# Lab notebook: a two-helix minibinder against an AbiU2-like domain

The target was a HEPN AbiU2-like domain-containing protein from Microbacteriaceae; the sequence used may be one domain of it.

Target sequence: MIIATVVIERRRQNRESIKTDLDLIAAIASLNYELKTLVLRLVEAPSDRAIWHKYLALVLWQVLEELPSLLGTDLQDEGKNFKNAVKGIRKDRAFMEELKQIRNGVAAHLSLTKVGPGRVEWSFDSIVNNALGEPAVLTTLVMRATEVSTAVHQLGSSLIRKHITLFPGANV

The starting design was a 66-residue minibinder made of two helices joined by a loop.

Starting design: MKSKLKKILKLFLEEFDKLFKVIRSLDFDTDDPEEIKKGLKKLYQSFKNLQKTWNKLKKIIKKIFS

Computed backbone of the complex, before any changes:
Amino acid sequence: MIIATVVIERRRQNRESIKTDLDLIAAIASLNYELKTLVLRLVEAPSDRAIWHKYLALVLWQVLEELPSLLGTDLQDEGKNFKNAVKGIRKDRAFMEELKQIRNGVAAHLSLTKVGPGRVEWSFDSIVNNALGEPAVLTTLVMRATEVSTAVHQLGSSLIRKHITLFPGANV
Amino acid sequence: MKSKLKKILKLFLEEFDKLFKVIRSLDFDTDDPEEIKKGLKKLYQSFKNLQKTWNKLKKIIKKIFS
């Protein structure tokens, strides 16, 4: 009776855990795709960099600020490894603030910034136009996005591997 | 450099198409643990294949921005 109850409860917990983590794995796979594709677009398509920069900022914010909070207690080790991998980037407050400002201007609501007598522009356009005019800023963005996308990939791989080894099958 | 990037980009897009096909095919509402484990193994292999192509792209990106 007690042994059967423990086995049934353990199976239920594994199915609930794996279902939640499969949704997270799918989200990580999508973020992995978007990051890598956007980096390649910034490299490949210089005439469209403003568009790709805006979209990349949205995805980088999701990965750097939002993804860590989705890594629960069952994923503590994988979450720590990911957080350590991106720690140096997250510590750069100016960089993170620029991502936030672009995200707020694109995703949440539009805002206008007065740039001269009778002239305005979108606030995120000012940040993006600085990057387009500054080769070092673009280099930093591309190299950091590359690092973040590698960390996202490693997180996804370790999460999938963990669940393969935990899932019953050949092992009792 | 442009020809090498095009070839690797084509391979990269093919690996992502395979990855999304695997993700869309996953059904974790099934009670069959062997089907679930098989799906996870396919997903893991797809991630490994993608990593190989991404490692090549990272080298090219570093050359461009070094």

Structures and outcomes alike were computed, not measured: each shift in binding reflects how a structure prediction model rated that variant's interface. Whether any of these designs binds in reality is unknown.

In the starting model, the binder lay against two long target helices and a loop near the target's C-terminal end. Binder helix 1 placed Leu9, Phe12, Phe16 and Phe20 along the first target helix, from Leu40 back to Ser30. Binder helix 2 crossed more ground. Pro33, Ile36 and Lys37 met the target's Phe167, Leu40 and Leu43 covered His163, Ile164 and Ile160, and Tyr44 and Phe47 sat around Arg161, Ser157 and His153. Further along, Trp54 reached Lys36 and Thr150, and Phe65 closed the far end against Val43, Leu138, Thr139 and Val142.

Each design below changed one or two binder residues of the best design so far, called the incumbent.

## Design 1: positions 16 and 43

The changes were tyrosine in place of Phe16 and phenylalanine in place of Leu43. Note on the pair: it was predicted to weaken affinity for the target by a wide margin, and the incumbent stayed.

Phe16, on helix 1, had packed against the target's Asn32, Tyr33 and Lys36. Leu43, on helix 2, had covered Ile160. In the new model neither replacement could be placed with confidence, so the contacts cannot say which change did the damage.

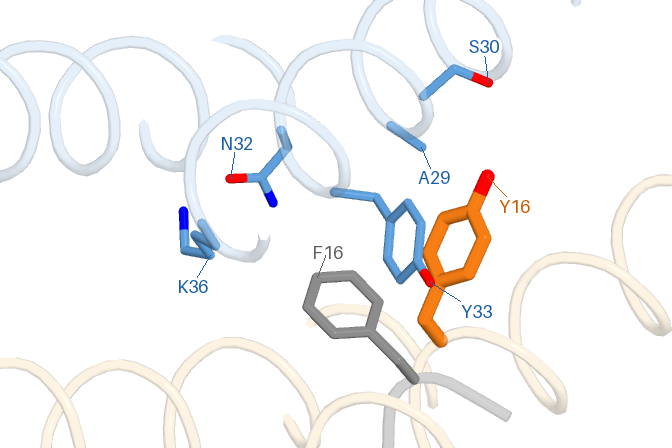
Close-up of tyrosine in place of Phe16, with the old side chain in gray, the new one in orange and target residues including Asn32, Tyr33 and Lys36 in blue. Here and below, any dashes link polar atoms that lie close in one sampled model; the text counts only contacts that most of the models share.

## Design 2: positions 34 and 43

The changes were asparagine in place of Glu34 and phenylalanine in place of Leu43. Together they were likely a severe setback by prediction, and the incumbent stayed.

Residue 34, at the start of helix 2, made only slight contact with the target's loop, at Gly169 before and Pro168 after. Phe43 kept Ile160 and added Ile25, while the binder's Leu40 gained Leu22 and its Tyr44 lost Ser157. Phenylalanine is bulkier than leucine and may have crowded this spot, but the contacts alone do not account for so large a fall.

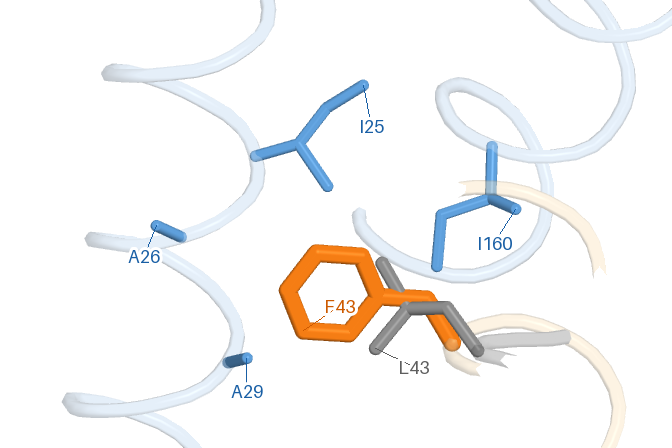
Close-up of phenylalanine in place of Leu43, with the target's Ile25, Ala26, Ala29 and Ile160.

## Design 3: positions 16 and 43

The changes were valine in place of Phe16 and glutamine in place of Leu43. The binder carrying them was predicted to fall far behind the incumbent in binding the target, so it was dropped.

Again, neither new side chain settled into a confident position. The contacts at risk were those of Phe16 with the target's Asn32, Tyr33 and Lys36, and of Leu43 with Ile160. A polar glutamine is a poor match for greasy Ile160, which may have contributed, though the smaller valine changed at the same time.

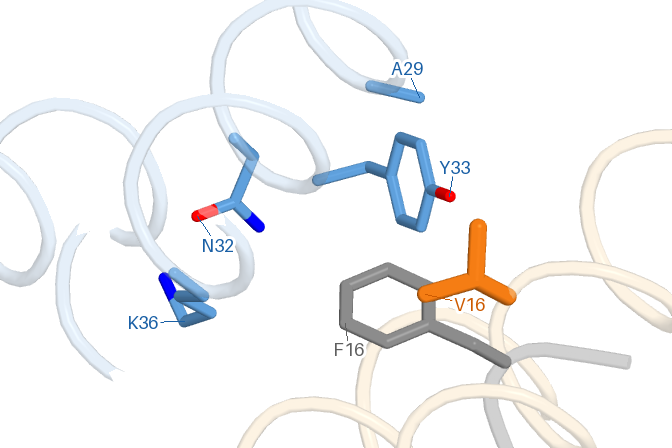
Close-up of valine in place of Phe16, with the target's Ala29, Asn32, Tyr33 and Lys36.

## Design 4: position 47

The single change was tryptophan in place of Phe47. With it introduced, the model predicted tighter binding, and this design became the incumbent.

Phe47, midway along helix 2, had packed on the target's Ala29, His153, Gly156, Ser157 and Ile160. Trp47 kept all of these and added Ile28. Its side chain also formed hydrogen bonds with His153, including one to that residue's backbone. Tryptophan offers a broad aromatic surface plus a polar group, which probably suits a patch that is greasy in part and polar in part. Because nothing else was changed, the predicted gain belongs to this residue.

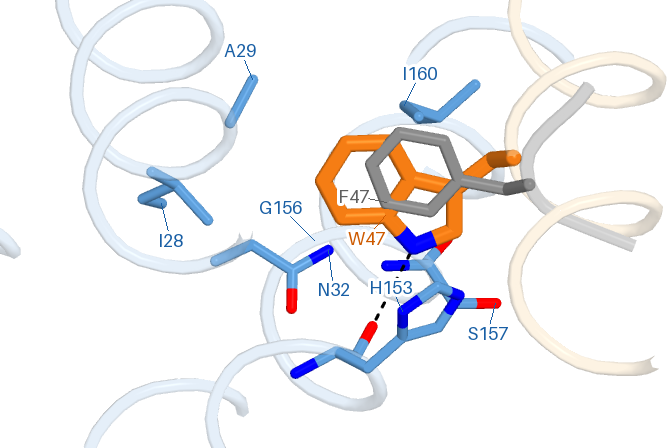
Close-up of tryptophan in place of Phe47, with target residues including Ile28, His153, Ser157 and Ile160.

## Design 5: position 50

The single change was phenylalanine in place of Leu50. Adding it was expected to make binding weaker, and the incumbent stayed.

Leu50, on helix 2, had only grazed the target's His153. Phe50 packed on Lys36 instead. Elsewhere Trp54 gained Val39 and Lys58 gained a hydrogen bond to Thr150, but Phe16 lost Asn32 and Lys36, and Phe20 lost Ala29. The larger ring may have taken room that helix 1 had been using.

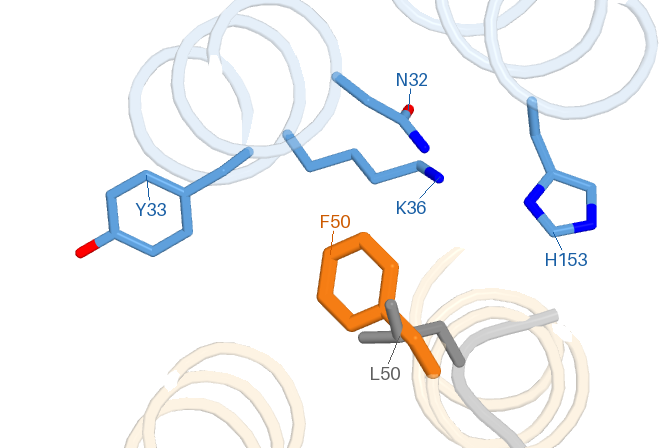
Close-up of phenylalanine in place of Leu50, with the target's Asn32, Tyr33, Lys36 and His153.

## Design 6: positions 5 and 44

The changes were phenylalanine in place of Leu5 and aspartate in place of Tyr44. As for this pair on the binder, it was predicted to bind the target more tightly, and it became the incumbent.

Leu5, near the start of helix 1, had touched the target's Glu44; Phe5 reached Leu40 and Val43 as well. On helix 2, Tyr44 had hydrogen-bonded to Arg161 and packed on Ser157, Ile160 and Ile164. Asp44 gave up Ser157 but formed a salt bridge with Arg161. Opposite charges there are a likely help, though the wider greasy contact of Phe5 arrived with it, and the two were not separated.

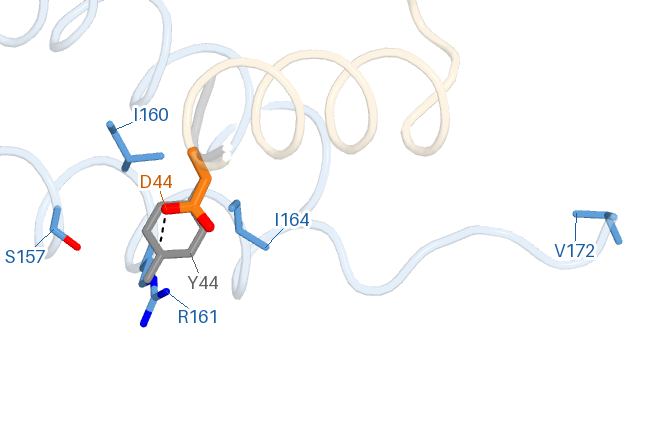
Close-up of aspartate in place of Tyr44, with target residues including Ser157, Ile160, Arg161 and Ile164.

## Design 7: position 58

The single change was valine in place of Lys58. Note on this change: it was predicted to leave affinity for the target about as it was, and the incumbent stayed.

Lys58, late on helix 2, had packed on the target's Thr146, and Val58 did the same. Trp47 regained a backbone hydrogen bond to His153, and Leu50 packed on that histidine. The lysine's charge had no acidic target partner here, which may be why losing it cost nothing.

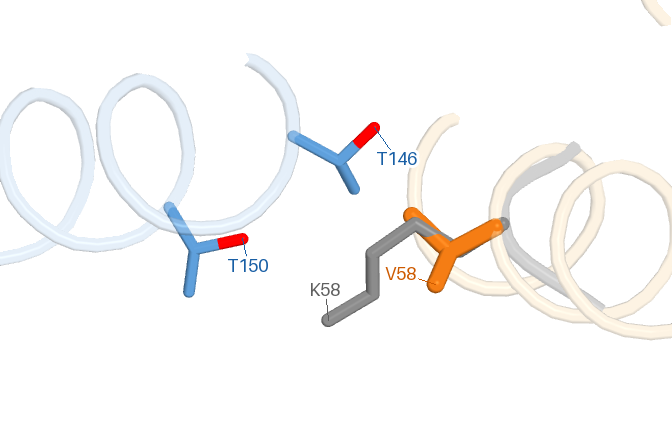
Close-up of valine in place of Lys58, with the target's Thr146 and Thr150.

## Design 8: positions 16 and 40

The changes were methionine in place of Phe16 and serine in place of Leu40. The pair was likely a heavy setback by prediction, and the incumbent stayed.

Met16 kept the target's Tyr33 but lost Asn32. On helix 2, Leu40 had been packed among Ile18, His163, Ile164 and Phe167, and Ser40 traded all of that for one hydrogen bond to His163. Serine is probably too small and polar to cover so greasy a patch. The methionine's share remains unknown.

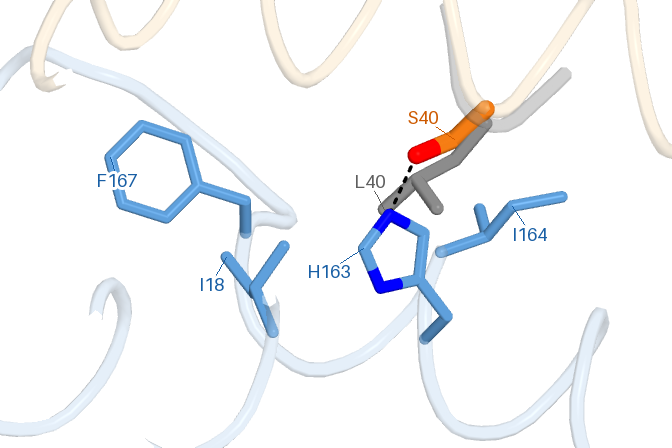
Close-up of serine in place of Leu40, with the target's Ile18, His163, Ile164 and Phe167.

## Design 9: positions 40 and 41

The changes were isoleucine in place of Leu40 and glutamate in place of Lys41. The binder carrying them was predicted to match the incumbent in binding the target, and the incumbent stayed.

Ile40 held on to the target's His163, Ile164 and Phe167 and lost only Ile18. Lys41 had merely brushed Ile164, and Glu41 had no lasting contact at all. Isoleucine is as greasy as leucine and similar in size, which probably explains why the patch stayed covered.

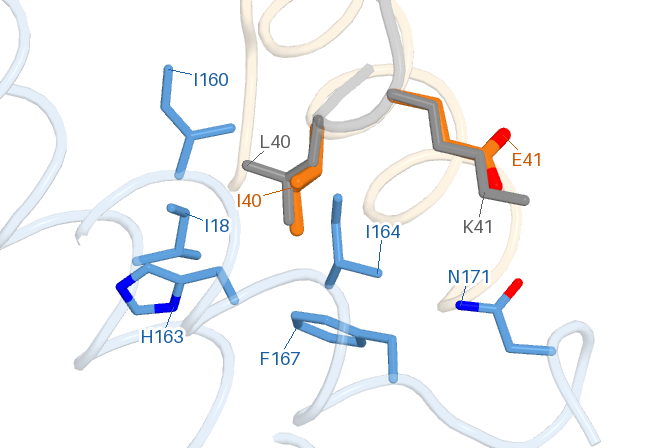
Close-up of isoleucine in place of Leu40 and glutamate in place of Lys41, with target residues including Ile18, His163, Ile164 and Phe167.

## Design 10: positions 9 and 57

The changes were phenylalanine in place of Leu9 and phenylalanine in place of Leu57. With both introduced, the model predicted steady binding, and the incumbent stayed.

Leu9, on helix 1, had packed on the target's Leu40 alone; Phe9 spread over Thr37, Leu40, Arg41 and Glu44. Phe57, on helix 2, stayed on Leu40 as Leu57 had. Small contacts were lost elsewhere, Glu34 with Ala170 and Lys62 with Met143. The contacts do not show why the wider reach of Phe9 brought no predicted gain.

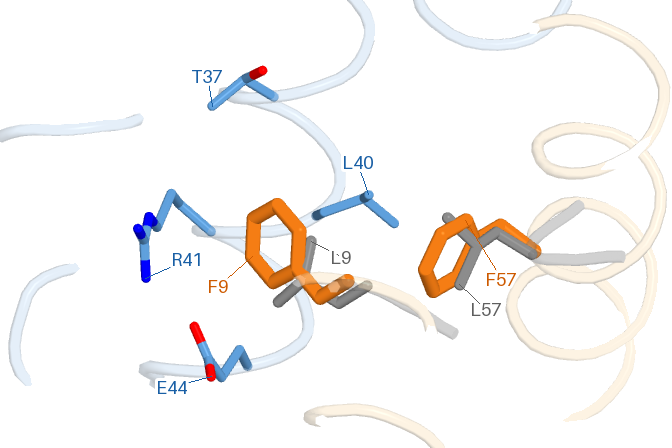
Close-up of phenylalanine in place of both Leu9 and Leu57, with the target's Thr37, Leu40, Arg41 and Glu44.

## Design 11: positions 20 and 30

The changes were glutamine in place of Phe20 and tyrosine in place of Thr30. Adding them was expected to make binding weaker, and the incumbent stayed.

Phe20, near the end of helix 1, had packed on the target's Ala29, Ser30 and Tyr33. Gln20 held none of them. In the loop, Thr30 had scarcely met Arg15, while Tyr30 packed on Ile18. The lost aromatic surface at position 20 is the likelier cost, since the tyrosine gained contact, but the two changes were not tested apart.

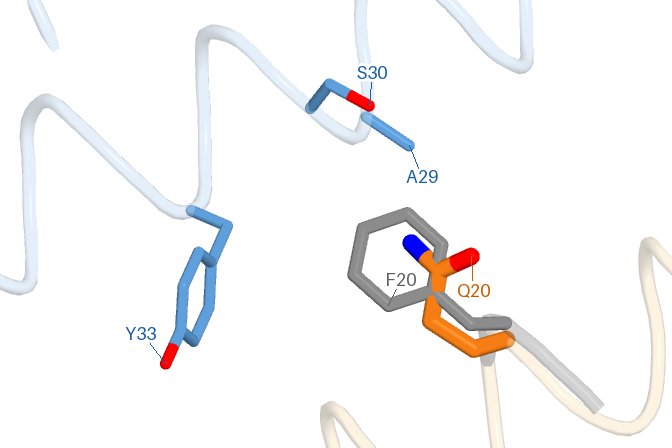
Close-up of glutamine in place of Phe20, with the target's Ala29, Ser30 and Tyr33.

## Design 12: positions 12 and 30

The changes were tryptophan in place of Phe12 and isoleucine in place of Thr30. As for this pair on the binder, it was predicted to bind the target more loosely, and the incumbent stayed.

Trp12, on helix 1, kept the target's Lys36 and Leu40 and added a hydrogen bond to Thr37. Ile30 made no more of Arg15 than Thr30 had. The losses came at neighbors: Phe20 left Tyr33, Phe28 left Ile18, and Asp29 lost its salt bridge with Lys19. That missing charge pair may be part of the cost, but neither change can be singled out.

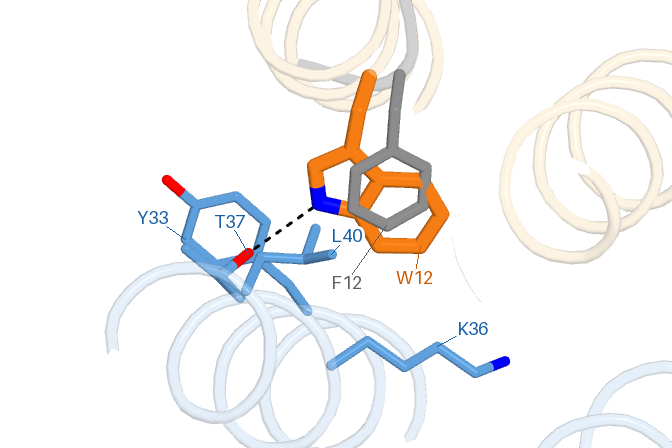
Close-up of tryptophan in place of Phe12, with the target's Tyr33, Lys36, Thr37 and Leu40.

## Design 13: positions 33 and 48

The changes were aspartate in place of Pro33 and glutamate in place of Lys48. Note on the pair: it was predicted to improve affinity for the target, and it became the incumbent.

Pro33, at the start of helix 2, had packed on the target's Arg11. Asp33 formed a salt bridge with Arg15 and touched Phe167 and Pro168. Lys48, further along, had sat close to Arg161, positive beside positive. Glu48 formed a salt bridge with that arginine and hydrogen bonds with His153 and Ser157. Both changes put negative charge beside target arginines, a likely reason for the gain, with the credit shared. Glu34 lost its contacts with Gly169 and Ala170 along the way.

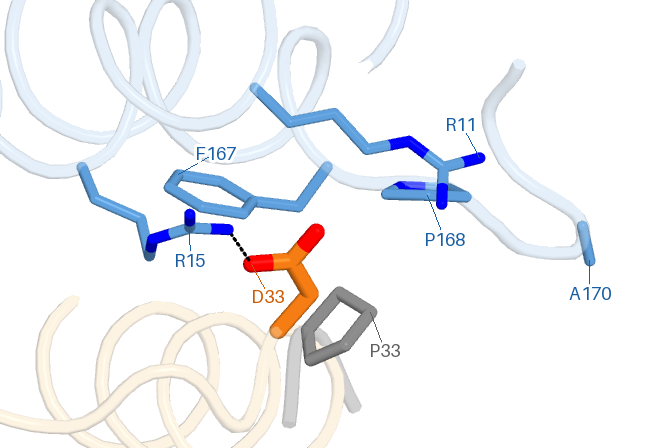
Close-up of aspartate in place of Pro33, with target residues including Arg11, Arg15, Phe167 and Pro168.

## Design 14: positions 36 and 44

The changes were glutamine in place of Ile36 and glutamine in place of Asp44. Together they were likely a setback by prediction, and the incumbent stayed.

Gln36 kept the target's Phe167 but lost Arg15. Gln44 packed on Ile160 and Ile164 without the salt bridge Asp44 had made with Arg161. Glu48 lost its own salt bridge to the same arginine. Neutral glutamine cannot replace aspartate's charge, which probably mattered, although the change at position 36 clouds the picture.

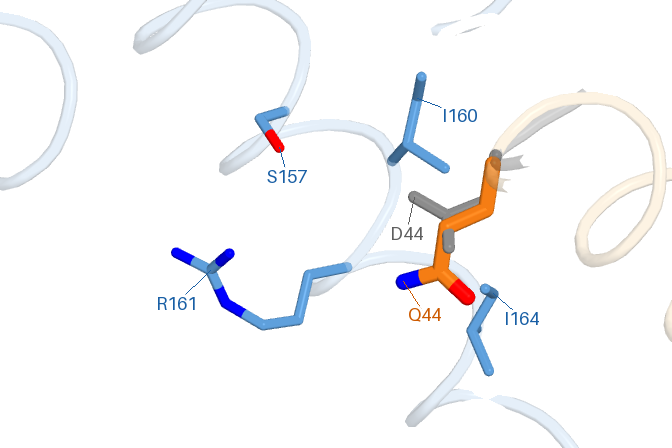
Close-up of glutamine in place of Asp44, with the target's Ser157, Ile160, Arg161 and Ile164.

## Design 15: positions 33 and 37

The changes were tyrosine in place of Asp33 and glycine in place of Lys37. The binder carrying them was predicted to match the incumbent in binding the target, and the incumbent stayed.

Tyr33 gave up the salt bridge with Arg15 but packed on Arg11, Arg15 and Phe167. Lys37 had packed on Ile164 and Phe167, with a side-chain hydrogen bond to the backbone of Phe167; Gly37 kept only a trace of this. Tyrosine's broad ring may have made up for the lost charge and for the missing lysine, but the contacts cannot divide the result.

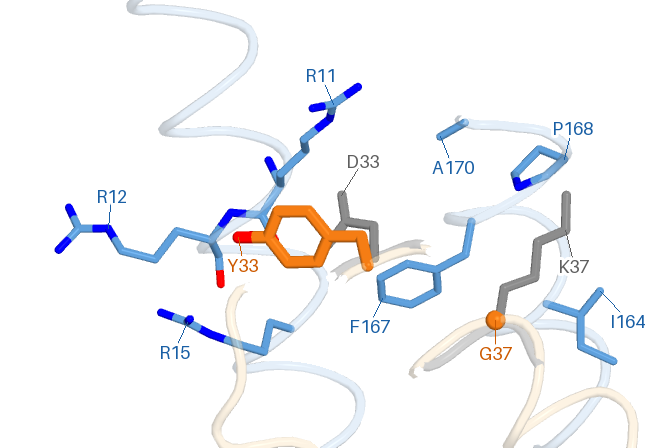
Close-up of tyrosine in place of Asp33 and glycine in place of Lys37, with target residues including Arg11, Arg15, Ile164 and Phe167.

## Design 16: positions 29 and 50

The changes were tryptophan in place of Asp29 and asparagine in place of Leu50. With both introduced, the model predicted looser binding, and the incumbent stayed.

Asp29, in the loop, had held a salt bridge with the target's Lys19; Trp29 found no lasting contact. Asn50 gained a hydrogen bond to Lys36, where Leu50 had only skimmed Asn32. Losing the charge pair at Lys19 is a plausible cause, but the asparagine's part was not isolated.

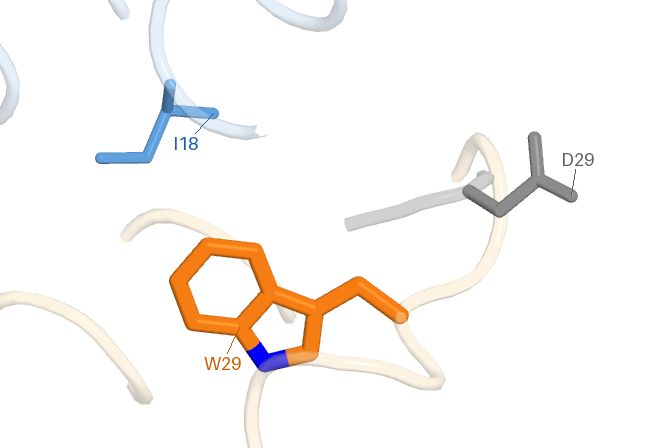
Close-up of tryptophan in place of Asp29, with the old binder laid onto the new pose and the target's Ile18 drawn.

## Design 17: positions 9 and 16

The changes were lysine in place of Leu9 and asparagine in place of Phe16. Adding them was expected to make binding tighter, and this design became the incumbent.

Lys9 left the target's Leu40 and formed a salt bridge with Glu44, despite lying near the like-charged Arg41. Asn16 kept Tyr33 and gave up Asn32. Elsewhere Trp47 gained a hydrogen bond to Ser157 and Lys58 one to Thr150, while Phe20 lost Tyr33. The new charge pair is a reasonable source of the gain, but the asparagine may have contributed too.

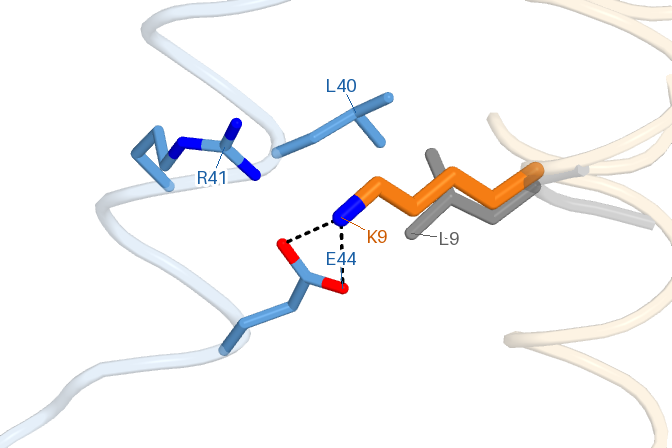
Close-up of lysine in place of Leu9, with the target's Leu40, Arg41 and Glu44.

## Design 18: positions 9 and 28

The changes were tyrosine in place of Lys9 and valine in place of Phe28. As for this pair on the binder, it was predicted to bind the target just as the incumbent did, and the incumbent stayed.

Tyr9 swapped the salt bridge with Glu44 for packing on Leu40 and Glu44 and a hydrogen bond to Arg41. Val28, in the loop, kept all three of Phe28's partners, Ile18, Lys19 and Leu22. Tyrosine, both aromatic and polar, probably found a different but comparable way to use this mixed patch.

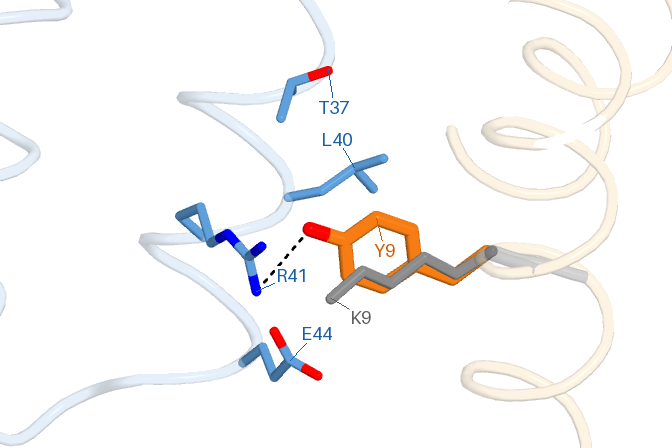
Close-up of tyrosine in place of Lys9, with the target's Thr37, Leu40, Arg41 and Glu44.

## Design 19: positions 50 and 62

The changes were valine in place of Leu50 and histidine in place of Lys62. Note on the pair: it was predicted to leave affinity for the target about as it was, and the incumbent stayed.

Val50 skimmed the target's Asn32 just as Leu50 had, and His62 packed on Met143 just as Lys62 had. With the direct contacts unchanged, a level result is unsurprising.

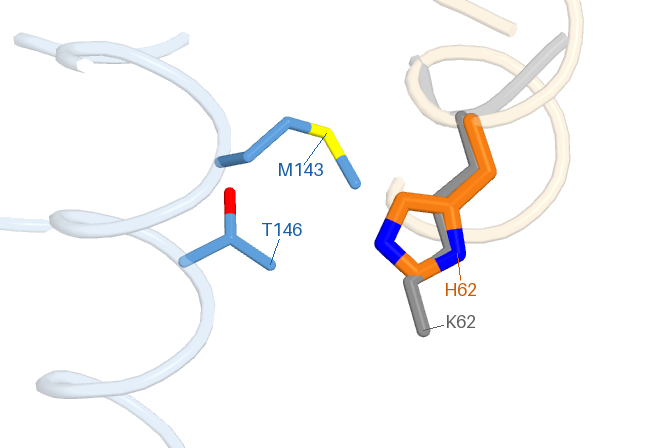
Close-up of histidine in place of Lys62, with the target's Met143 and Thr146.

## The best design

The overall best was design 17, predicted to bind far better than the starting design. It carried Phe5, Lys9, Asn16, Asp33, Asp44, Trp47 and Glu48.

Final design: MKSKFKKIKKLFLEENDKLFKVIRSLDFDTDDDEEIKKGLKKLDQSWENLQKTWNKLKKIIKKIFS

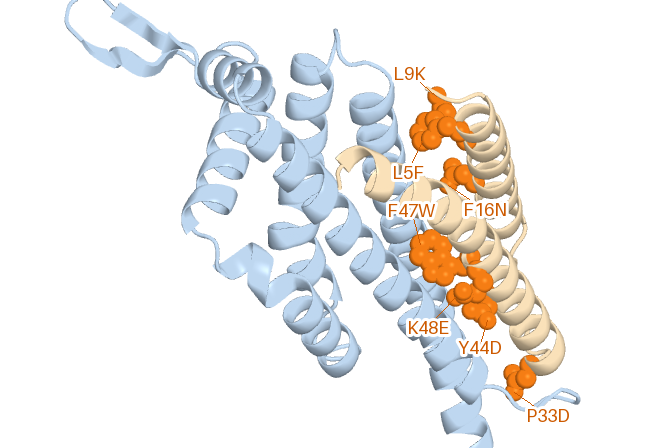
The whole final complex, with the target in pale blue, the binder in pale orange and the side chains that differ from the start as orange spheres.

## What this target wants from a binder

The predictions favor a binder whose second helix carries most of the interface. At its center, position 47 favored tryptophan over phenylalanine against the target's His153, Ser157 and Ile160, the clearest lesson here because it was tested alone.

Position 40 favored a greasy, mid-sized side chain over Ile164 and Phe167: isoleucine held level, while serine came with a large loss. Position 43 favored leucine on Ile160; phenylalanine and glutamine both appeared only in designs that fell far, though always with a second change.

The target's arginines favored acidic partners. Aspartate at 44 and glutamate at 48 faced Arg161, and aspartate at 33 faced Arg11 and Arg15. Each arrived alongside another change, and tyrosine at 33 held level, so charge is not the only answer there. In the loop, Asp29 paired with Lys19, and both designs that lost this pair scored worse.

On helix 1, the predictions favored phenylalanine at 20 and either lysine or tyrosine at 9, near Glu44 and Arg41. Asparagine at 16 came in with Lys9, so its own value is unsettled. Positions 58 and 62 tolerated substitution.

What to avoid, on these predictions, is a bulky ring at position 50, small polar residues over the greasy patch at 40, and positive or neutral side chains where Arg161 can be met by an acid.